# Side-chain changes in a nanobody against a DUF2493 protein

The target was a DUF2493 domain-containing protein, and the binder was a nanobody of 112 residues.

Target sequence: MRKGAQVSKIIIAGSRDIEYYDIERLIENAQANLGFSHISEVVSGCATGIDTLGIKWAEERNIPVKRFPADWERYGRVAGPMRNRQMAEYVGQSGYLVCVWDGKSRGTRNMIEEAKRVGIKRWIERI

Starting nanobody: EVQLVESGGGLVQAGGSLRLSCVASGIDISNHFLAWYRQPPGNERDWVATIFKDLASYADSVKGRFTVSRDNAKNTLYLQMNSLEPEDTATYYCWDEDKKIWGQGTLVTVSS

Folding the sequences together gives this model.
């Protein structure tokens, strides 16, 4: 696994329609399964649902949040995938994706694909 | 070496059409975010359109008149410009967002 004390950037992402989810448990499951312990920064696409719950979770714990809002007004349908690529490249191969996916959301599928392209380790909870 | 080369610019009457091409070499652009920008004389470069796979978006000033497309087999990005207006006069550049590279530009002049 990783040597010594690790600090990790994580993307918390998922379906926009989820109003309530146990983000603490999600993170604990990801840490146990992916083998990371210290979270240096939460990276968010600032969408509704899981993205917003992840931001709140991080703020309650004084974990820095790096925000990547999509420019829907300028880029329309391209804005989401563009923002997701930027997030994946920002966290890089040493980062993690922690994700809640309904199996249908195209935006969440794209985030997973971008993480895979970069080599980001992923924990995905299907609902 | 990695290059983007635009072509298809020229002089056209208002109401006319032109099709610009941007041929990439040294890279495969099929999974890249690609864009067209334009620089009117004496002004900054303005975003025109972006394409990723089958998704495209356009600046308000060109919606309904311009269409961005791609041919992955030819490693080429296109901009079809219809109903051209004098305000469309500019040097048009293609941009690969993933590689952060510009083409050299092709001049479009729309006469009234």

Numbering runs sequentially along each chain, without an antibody scheme. All structures and outcomes here were computed rather than measured, with each change judged by how its predicted interface scored.

The site was a largely helical stretch of the target from Arg74 to Glu89, where Tyr75, Val78, Pro81 and Met82 offered nonpolar surface among several arginines. In the starting model, the binder's Phe33, in CDR1, lay over the middle of this patch. Its framework residue Trp47 rested against target Arg74 and Tyr75, with CDR2 alongside. Target Arg85 made a hydrogen bond to the backbone of binder Asn31 and a salt bridge to binder Asp98.

Each round began from the best design so far, called the template, and was compared with it.

## Round 1: tyrosine in place of Phe33

The binder's Phe33 touched target Val78, Pro81, Met82 and Arg85. With tyrosine there, the design scored far below the template and could not be placed reliably on the target. The only addition was a hydroxyl, which suggests that this site had no room or no partner for it.

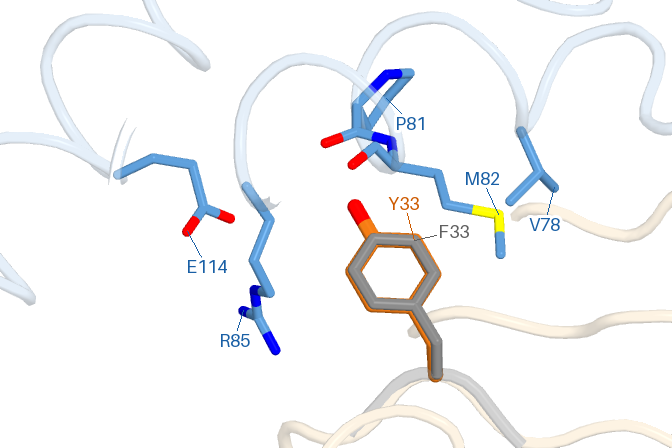
Tyrosine in place of Phe33 near target Val78, Pro81, Met82 and Arg85, with the old side chain gray, the new one orange and target residues blue. Here and below, any dashes link polar atoms that lie close in one sampled model; the text follows the consensus of the predictions, so the two can differ.

## Round 2: leucine in place of Thr50

Thr50, in the binder's CDR2, touched only target Tyr75. Computed binding went up with leucine, and this design became the template. Leu50 reached both Tyr75 and Val78, while binder Glu97 settled against target Met82. A longer, wholly nonpolar side chain probably covered this greasy surface better than threonine had.

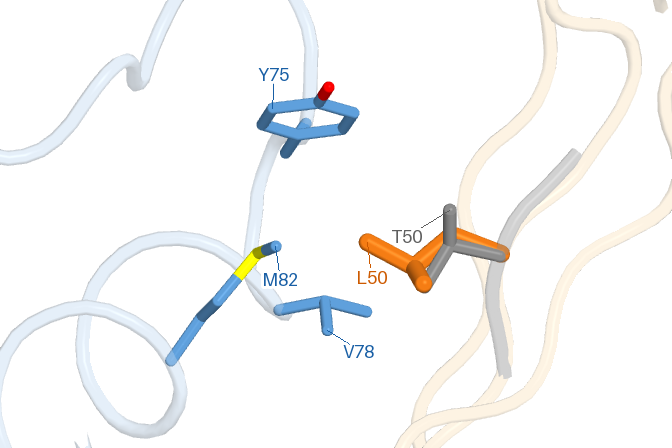
Leucine in place of Thr50, with target Tyr75, Val78 and Met82.

## Round 3: arginine in place of Leu50, glutamate in place of Tyr58

Leu50 lay against target Tyr75 and Val78, while its CDR2 neighbor Tyr58 had no lasting contact. The pair of changes scored below the template.

Arg50 kept those partners and hydrogen-bonded to the target's Arg74 backbone, and binder Asp54 gained a salt bridge to target Arg106. Glu58 remained uninvolved. However, binder Trp47 lost both its contacts and Ser57 its hydrogen bond, which may have outweighed the gains.

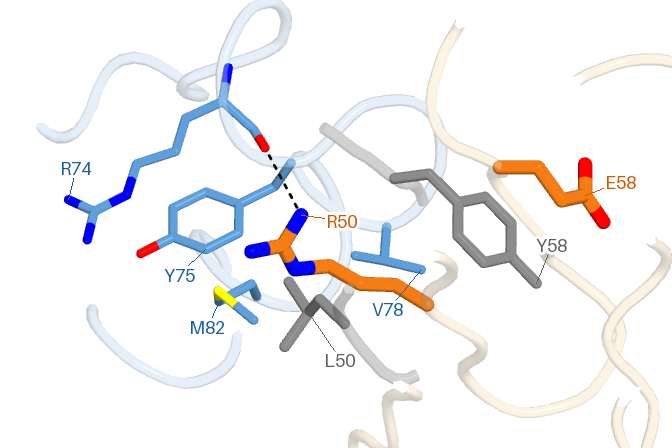
Arginine in place of Leu50 and glutamate in place of Tyr58, with target Arg74, Tyr75, Val78 and Met82.

## Round 4: tyrosine in place of Leu55

The binder's Leu55, also in CDR2, leaned on target Arg77. Tyrosine sent computed binding down. The ring reached further, adding target Val78 and Pro81, but binder Glu97 came off Met82. The extra bulk may have shifted how the nanobody sat.

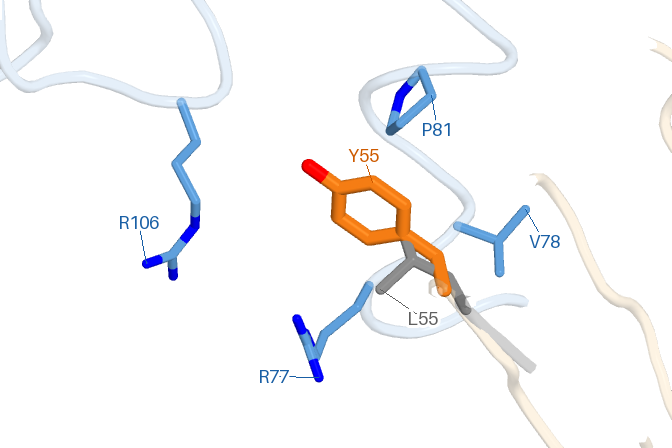
Tyrosine in place of Leu55, with target Arg77, Val78, Pro81 and Arg106.

## Round 5: serine in place of Leu55, leucine in place of Tyr58

Of these two binder residues, only Leu55 had a steady partner, target Arg77. The variant scored below the template. Ser55 merely grazed Arg77 and Val78, and Leu58 made no consistent contact. Lost packing at 55 was the likelier cause, although the changes were not separated.

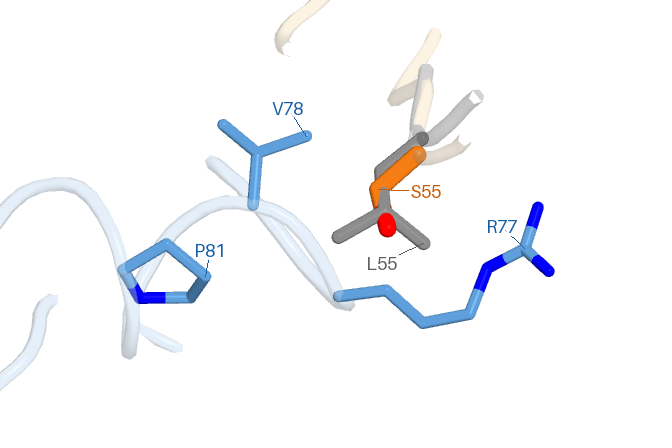
Serine in place of Leu55, with target Arg77, Val78 and Pro81.

## Round 6: tyrosine in place of Phe52, phenylalanine in place of Leu55

In CDR2, Phe52 sat on target Pro81 and Leu55 on Arg77. Computed binding went sharply down with this pair. Both contacts survived, and Tyr52 even added a hydrogen bond to target Arg85, so the contacts did not explain the drop.

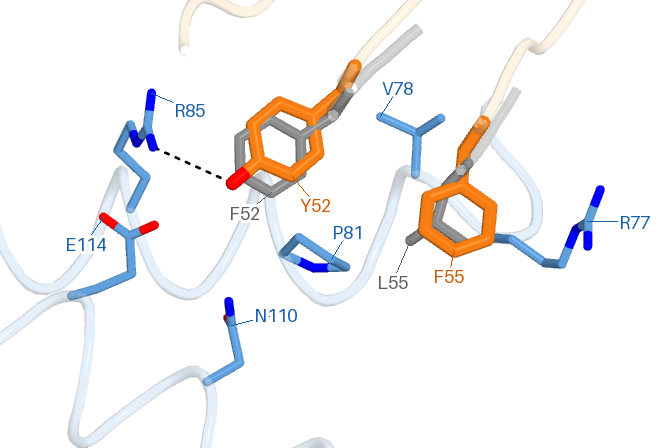
Tyrosine in place of Phe52 and phenylalanine in place of Leu55, with target Arg77, Val78, Pro81 and Arg85.

## Round 7: tyrosine in place of Phe52, alanine in place of Ser57

Phe52 covered target Pro81, while Ser57, further along CDR2, touched target Tyr75 and hydrogen-bonded to its backbone. This design scored above the template, and both changes were carried forward.

Tyr52 again stayed on Pro81 and bonded to Arg85. Ala57 kept the packing against Tyr75 without the hydrogen bond, which was evidently dispensable here. Neither change could be credited alone, but the contrast with round 6 cast suspicion on Phe55.

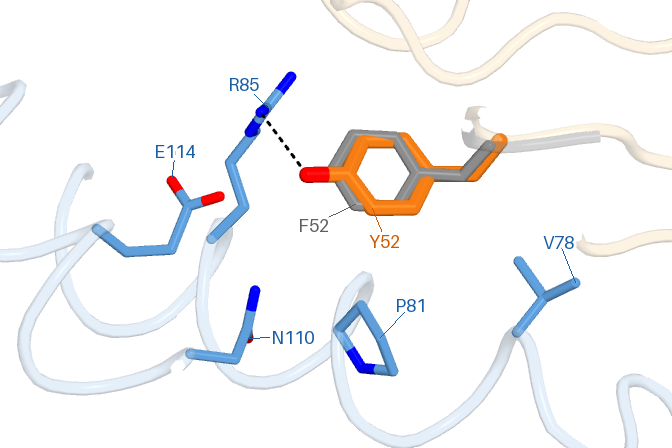
Tyrosine in place of Phe52, with target Val78, Pro81, Arg85, Asn110 and Glu114.

## Round 8: phenylalanine in place of both Tyr52 and Leu55

The template's Tyr52 engaged target Pro81 and Arg85, and Leu55 touched Arg77. The double change scored below it. Phe52 touched Arg85 but could not hydrogen-bond, Phe55 added Val78, and target Met82 exchanged binder Glu97 for Leu50. Either change could have been responsible, though a ring at 55 had now accompanied three declines.

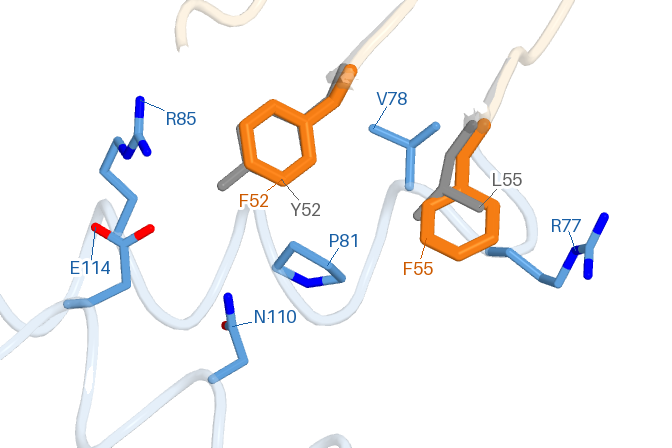
Phenylalanine in place of Tyr52 and Leu55, with target Arg77, Val78, Pro81 and Arg85.

## Round 9: histidine in place of both Ala57 and Tyr58

Ala57 rested on target Tyr75, and Tyr58 just brushed Arg74. With two histidines, computed binding went down. His57 reached target Tyr75 and Gly76, His58 found no steady partner, and binder Tyr52 bonded to target Glu114. Meanwhile binder Trp47 left Arg74 and Tyr75, and Glu97 left Met82. A ring at 57 may have pushed the framework away.

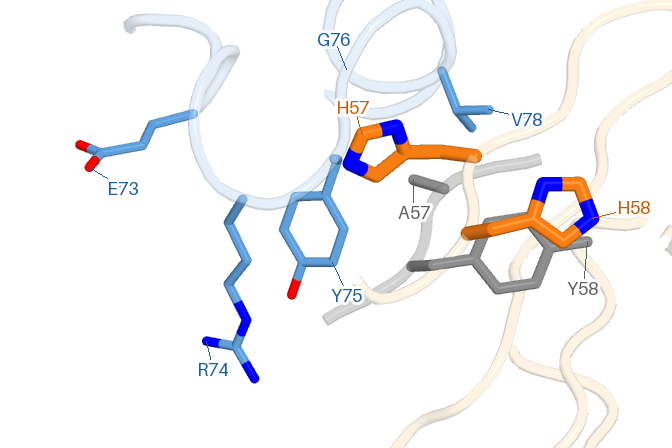
Histidine in place of Ala57 and Tyr58, with target Arg74, Tyr75 and Gly76.

## Round 10: tyrosine in place of Ala57

Here the binder's Ala57, against target Tyr75, was changed alone. The result scored far below the template. Tyr57 touched Tyr75 and Gly76, Tyr52 again bonded to Glu114, and the same Trp47 and Glu97 contacts disappeared. One change had reproduced the disturbance of round 9, supporting the inference that position 57 had little room.

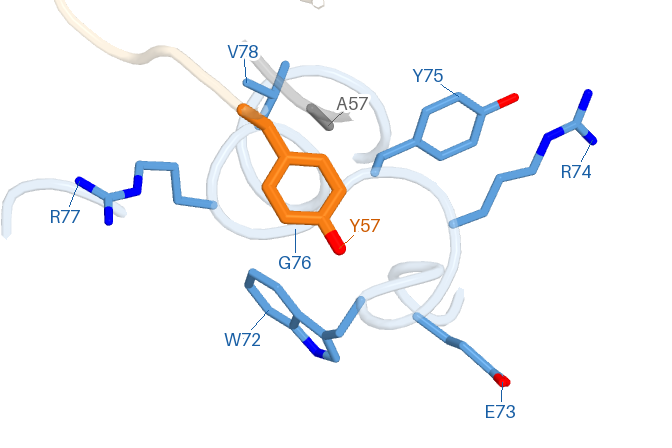
Tyrosine in place of Ala57, with the target stretch from Trp72 to Val78.

## Round 11: arginine in place of Tyr52

Binder Tyr52 lay on target Pro81 with a hydrogen bond to Arg85. Arginine sent computed binding steeply down and left no dependable model of the complex. Removing the ring from the proline and bringing a positive charge near Arg85 were both plausible costs.

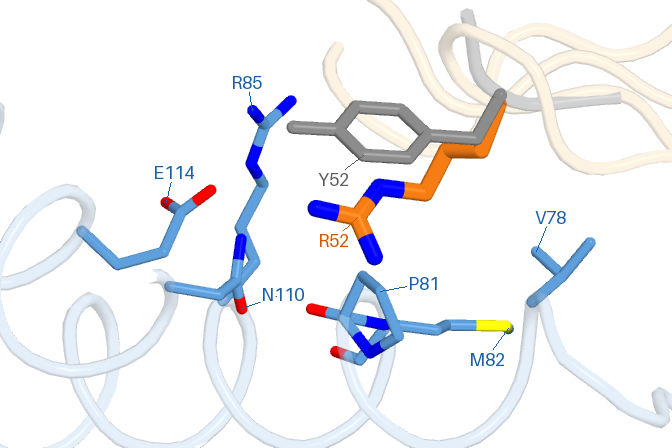
Arginine in place of Tyr52, laid onto the earlier design's pose, with target Pro81, Met82 and Arg85.

## Round 12: tryptophan in place of Phe33, methionine in place of Leu50

Phe33 spanned target Val78, Pro81, Met82 and Arg85, and Leu50 covered Tyr75 and Val78. The design scored far below the template.

Both new residues kept those partners, and Met50 added Met82. Yet binder Asn31 and Tyr52 lost their hydrogen bonds to Arg85, and Trp47 came off Arg74. The larger indole may have displaced its neighbors, though methionine could have contributed.

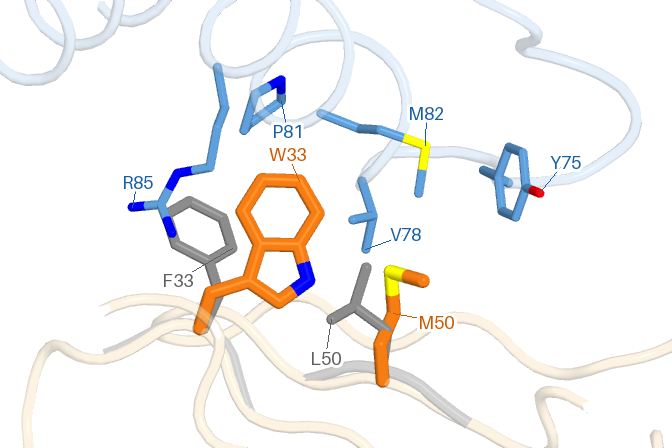
Tryptophan in place of Phe33 and methionine in place of Leu50, with the old binder laid onto the new pose beside target Tyr75, Val78, Pro81, Met82 and Arg85.

## Round 13: asparagine in place of Leu50, serine in place of Asp98

Leu50 touched target Tyr75 and Val78, and Asp98, in CDR3, formed the salt bridge to Arg85. Computed binding went a long way down. Asn50 held only Val78, and Ser98 offered Arg85 just a neutral hydrogen bond. The binder's Tyr52 also lost its bond to Arg85, and Glu97 its contact with Met82. Poorer nonpolar cover and the missing charge could each have mattered.

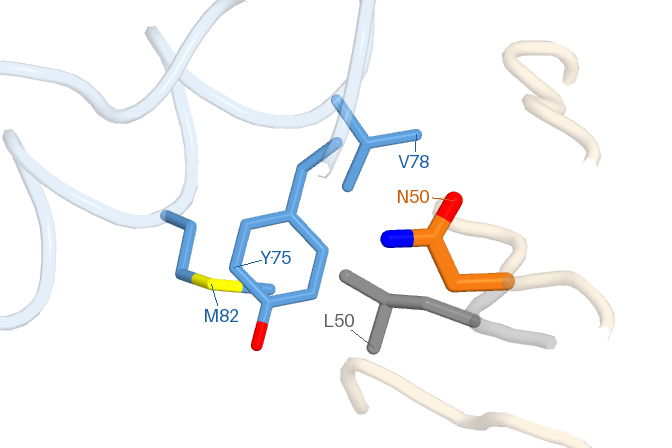
Asparagine in place of Leu50, with target Tyr75, Val78 and Met82.

## Round 14: aspartate in place of His32, glutamine in place of Asp98

His32, in CDR1, only skimmed target Arg85, the salt-bridge partner of Asp98. This variant scored about level with the template, which was retained.

Asp32 stayed peripheral, while Gln98 lay along Arg85 and hydrogen-bonded to it. Binder Lys53 gained a salt bridge to target Glu113, perhaps offsetting the lost Tyr52 bond and Glu97 contact. In this combination, at least, position 98 did not need a charge.

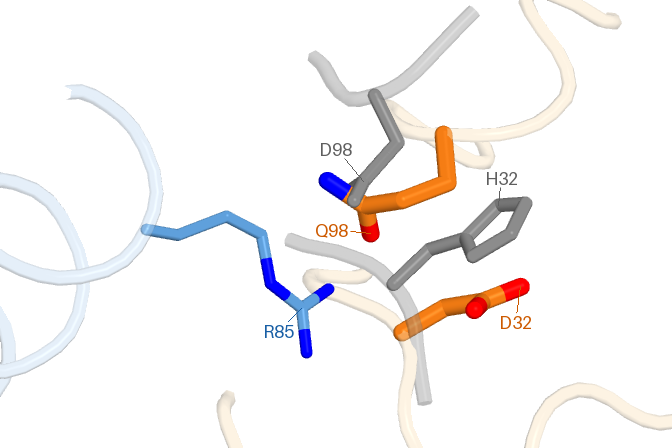
Glutamine in place of Asp98 and aspartate in place of His32, with target Arg85.

## Round 15: tryptophan in place of Leu50

Leu50, between target Tyr75 and Val78, was exchanged for a much larger side chain. The design scored below the template. Trp50 added Met82, but binder Trp47 lost Tyr75 and Leu55 lost Arg77. The indole was probably too bulky to fit without unseating its neighbors.

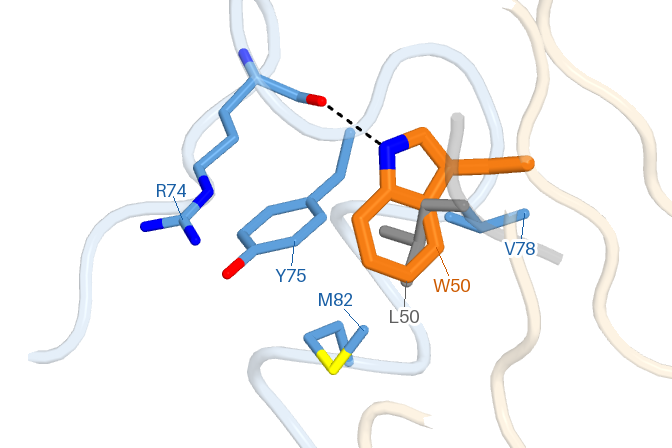
Tryptophan in place of Leu50, with target Arg74, Tyr75, Val78 and Met82.

## Round 16: serine in place of Tyr52

Tyr52 supplied a ring against target Pro81 and a hydroxyl for Arg85. With serine, computed binding went far down. Ser52 reached neither and scarcely met Val78, although binder Leu50 gained Met82. Together with round 11, this suggested that the position needed an aromatic ring over the proline.

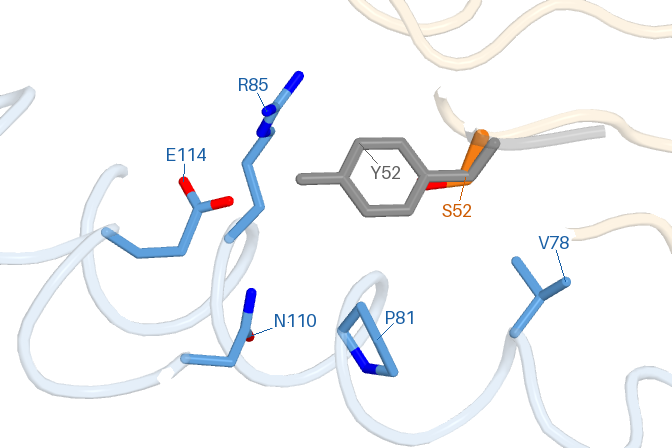
Serine in place of Tyr52, with target Val78, Pro81 and Arg85.

## Round 17: isoleucine in place of Leu50, phenylalanine in place of Glu97

Leu50 touched target Tyr75 and Val78, and Glu97, in CDR3, lay against Met82. The pair scored above the template and was carried forward. Ile50 extended its contacts to Met82, which Phe97 also touched. Two nonpolar partners probably suited the methionine better than a glutamate had, but their separate contributions were unknown.

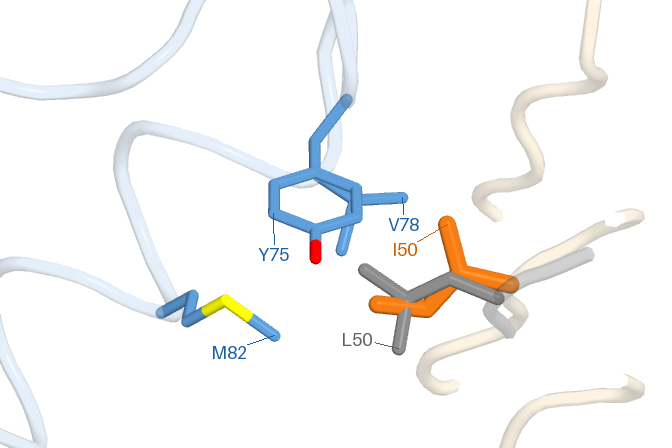
Isoleucine in place of Leu50, with target Tyr75, Val78 and Met82.

## Round 18: arginine in place of Phe33

Phe33 still lay on target Val78, Pro81, Met82 and Arg85. The arginine variant scored far below the template, and its placement on the target was uncertain. A positive charge on a mostly nonpolar patch, next to Arg85, was the likely problem.

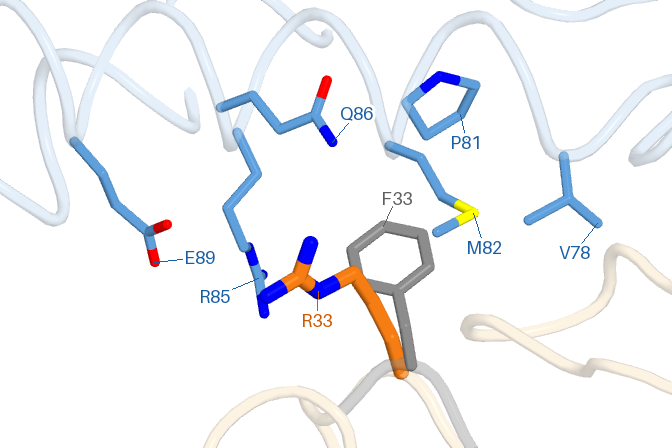
Arginine in place of Phe33, with target Val78, Pro81, Met82 and Arg85.

## What the predictions favor at this site

The best design came from round 17 and scored far above the start, with a confidently predicted interface. It carried isoleucine in place of Thr50, tyrosine in place of Phe52, alanine in place of Ser57 and phenylalanine in place of Glu97.

Final nanobody: EVQLVESGGGLVQAGGSLRLSCVASGIDISNHFLAWYRQPPGNERDWVAIIYKDLAAYADSVKGRFTVSRDNAKNTLYLQMNSLEPEDTATYYCWDFDKKIWGQGTLVTVSS

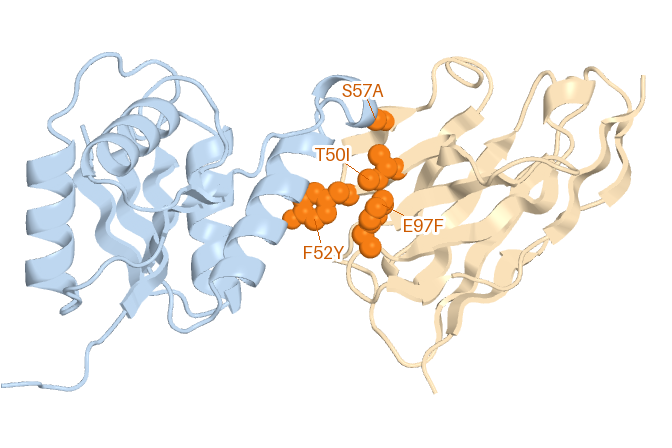
The whole final complex, with the target pale blue, the binder pale orange and side chains that differ from the start as orange spheres.

The predictions favored closely fitted nonpolar cover over the target's Tyr75, Val78, Pro81 and Met82. On the binder, that meant phenylalanine at 33, a medium-sized aliphatic residue at 50 and an aromatic ring at 52. The ring appeared more important than the Tyr52 hydrogen bond, which the final model lacked. Phenylalanine at 97 joined Ile50 against Met82.

Around that core, the models favored Leu55 against target Arg77 and a small residue at 57, leaving binder Trp47 seated on Arg74 and Tyr75. Target Arg85 was met by the binder's Asn31 backbone and Asp98. That aspartate also lay near the like-charged target Glu89, and glutamine was tolerated there alongside Asp32.

The changes to avoid, on these predictions, were even modest departures from Phe33, arginine or small polar residues at 50 and 52, rings at 55 or 57, and tryptophan at 50. Added contacts seldom raised computed binding when they came at the expense of existing ones.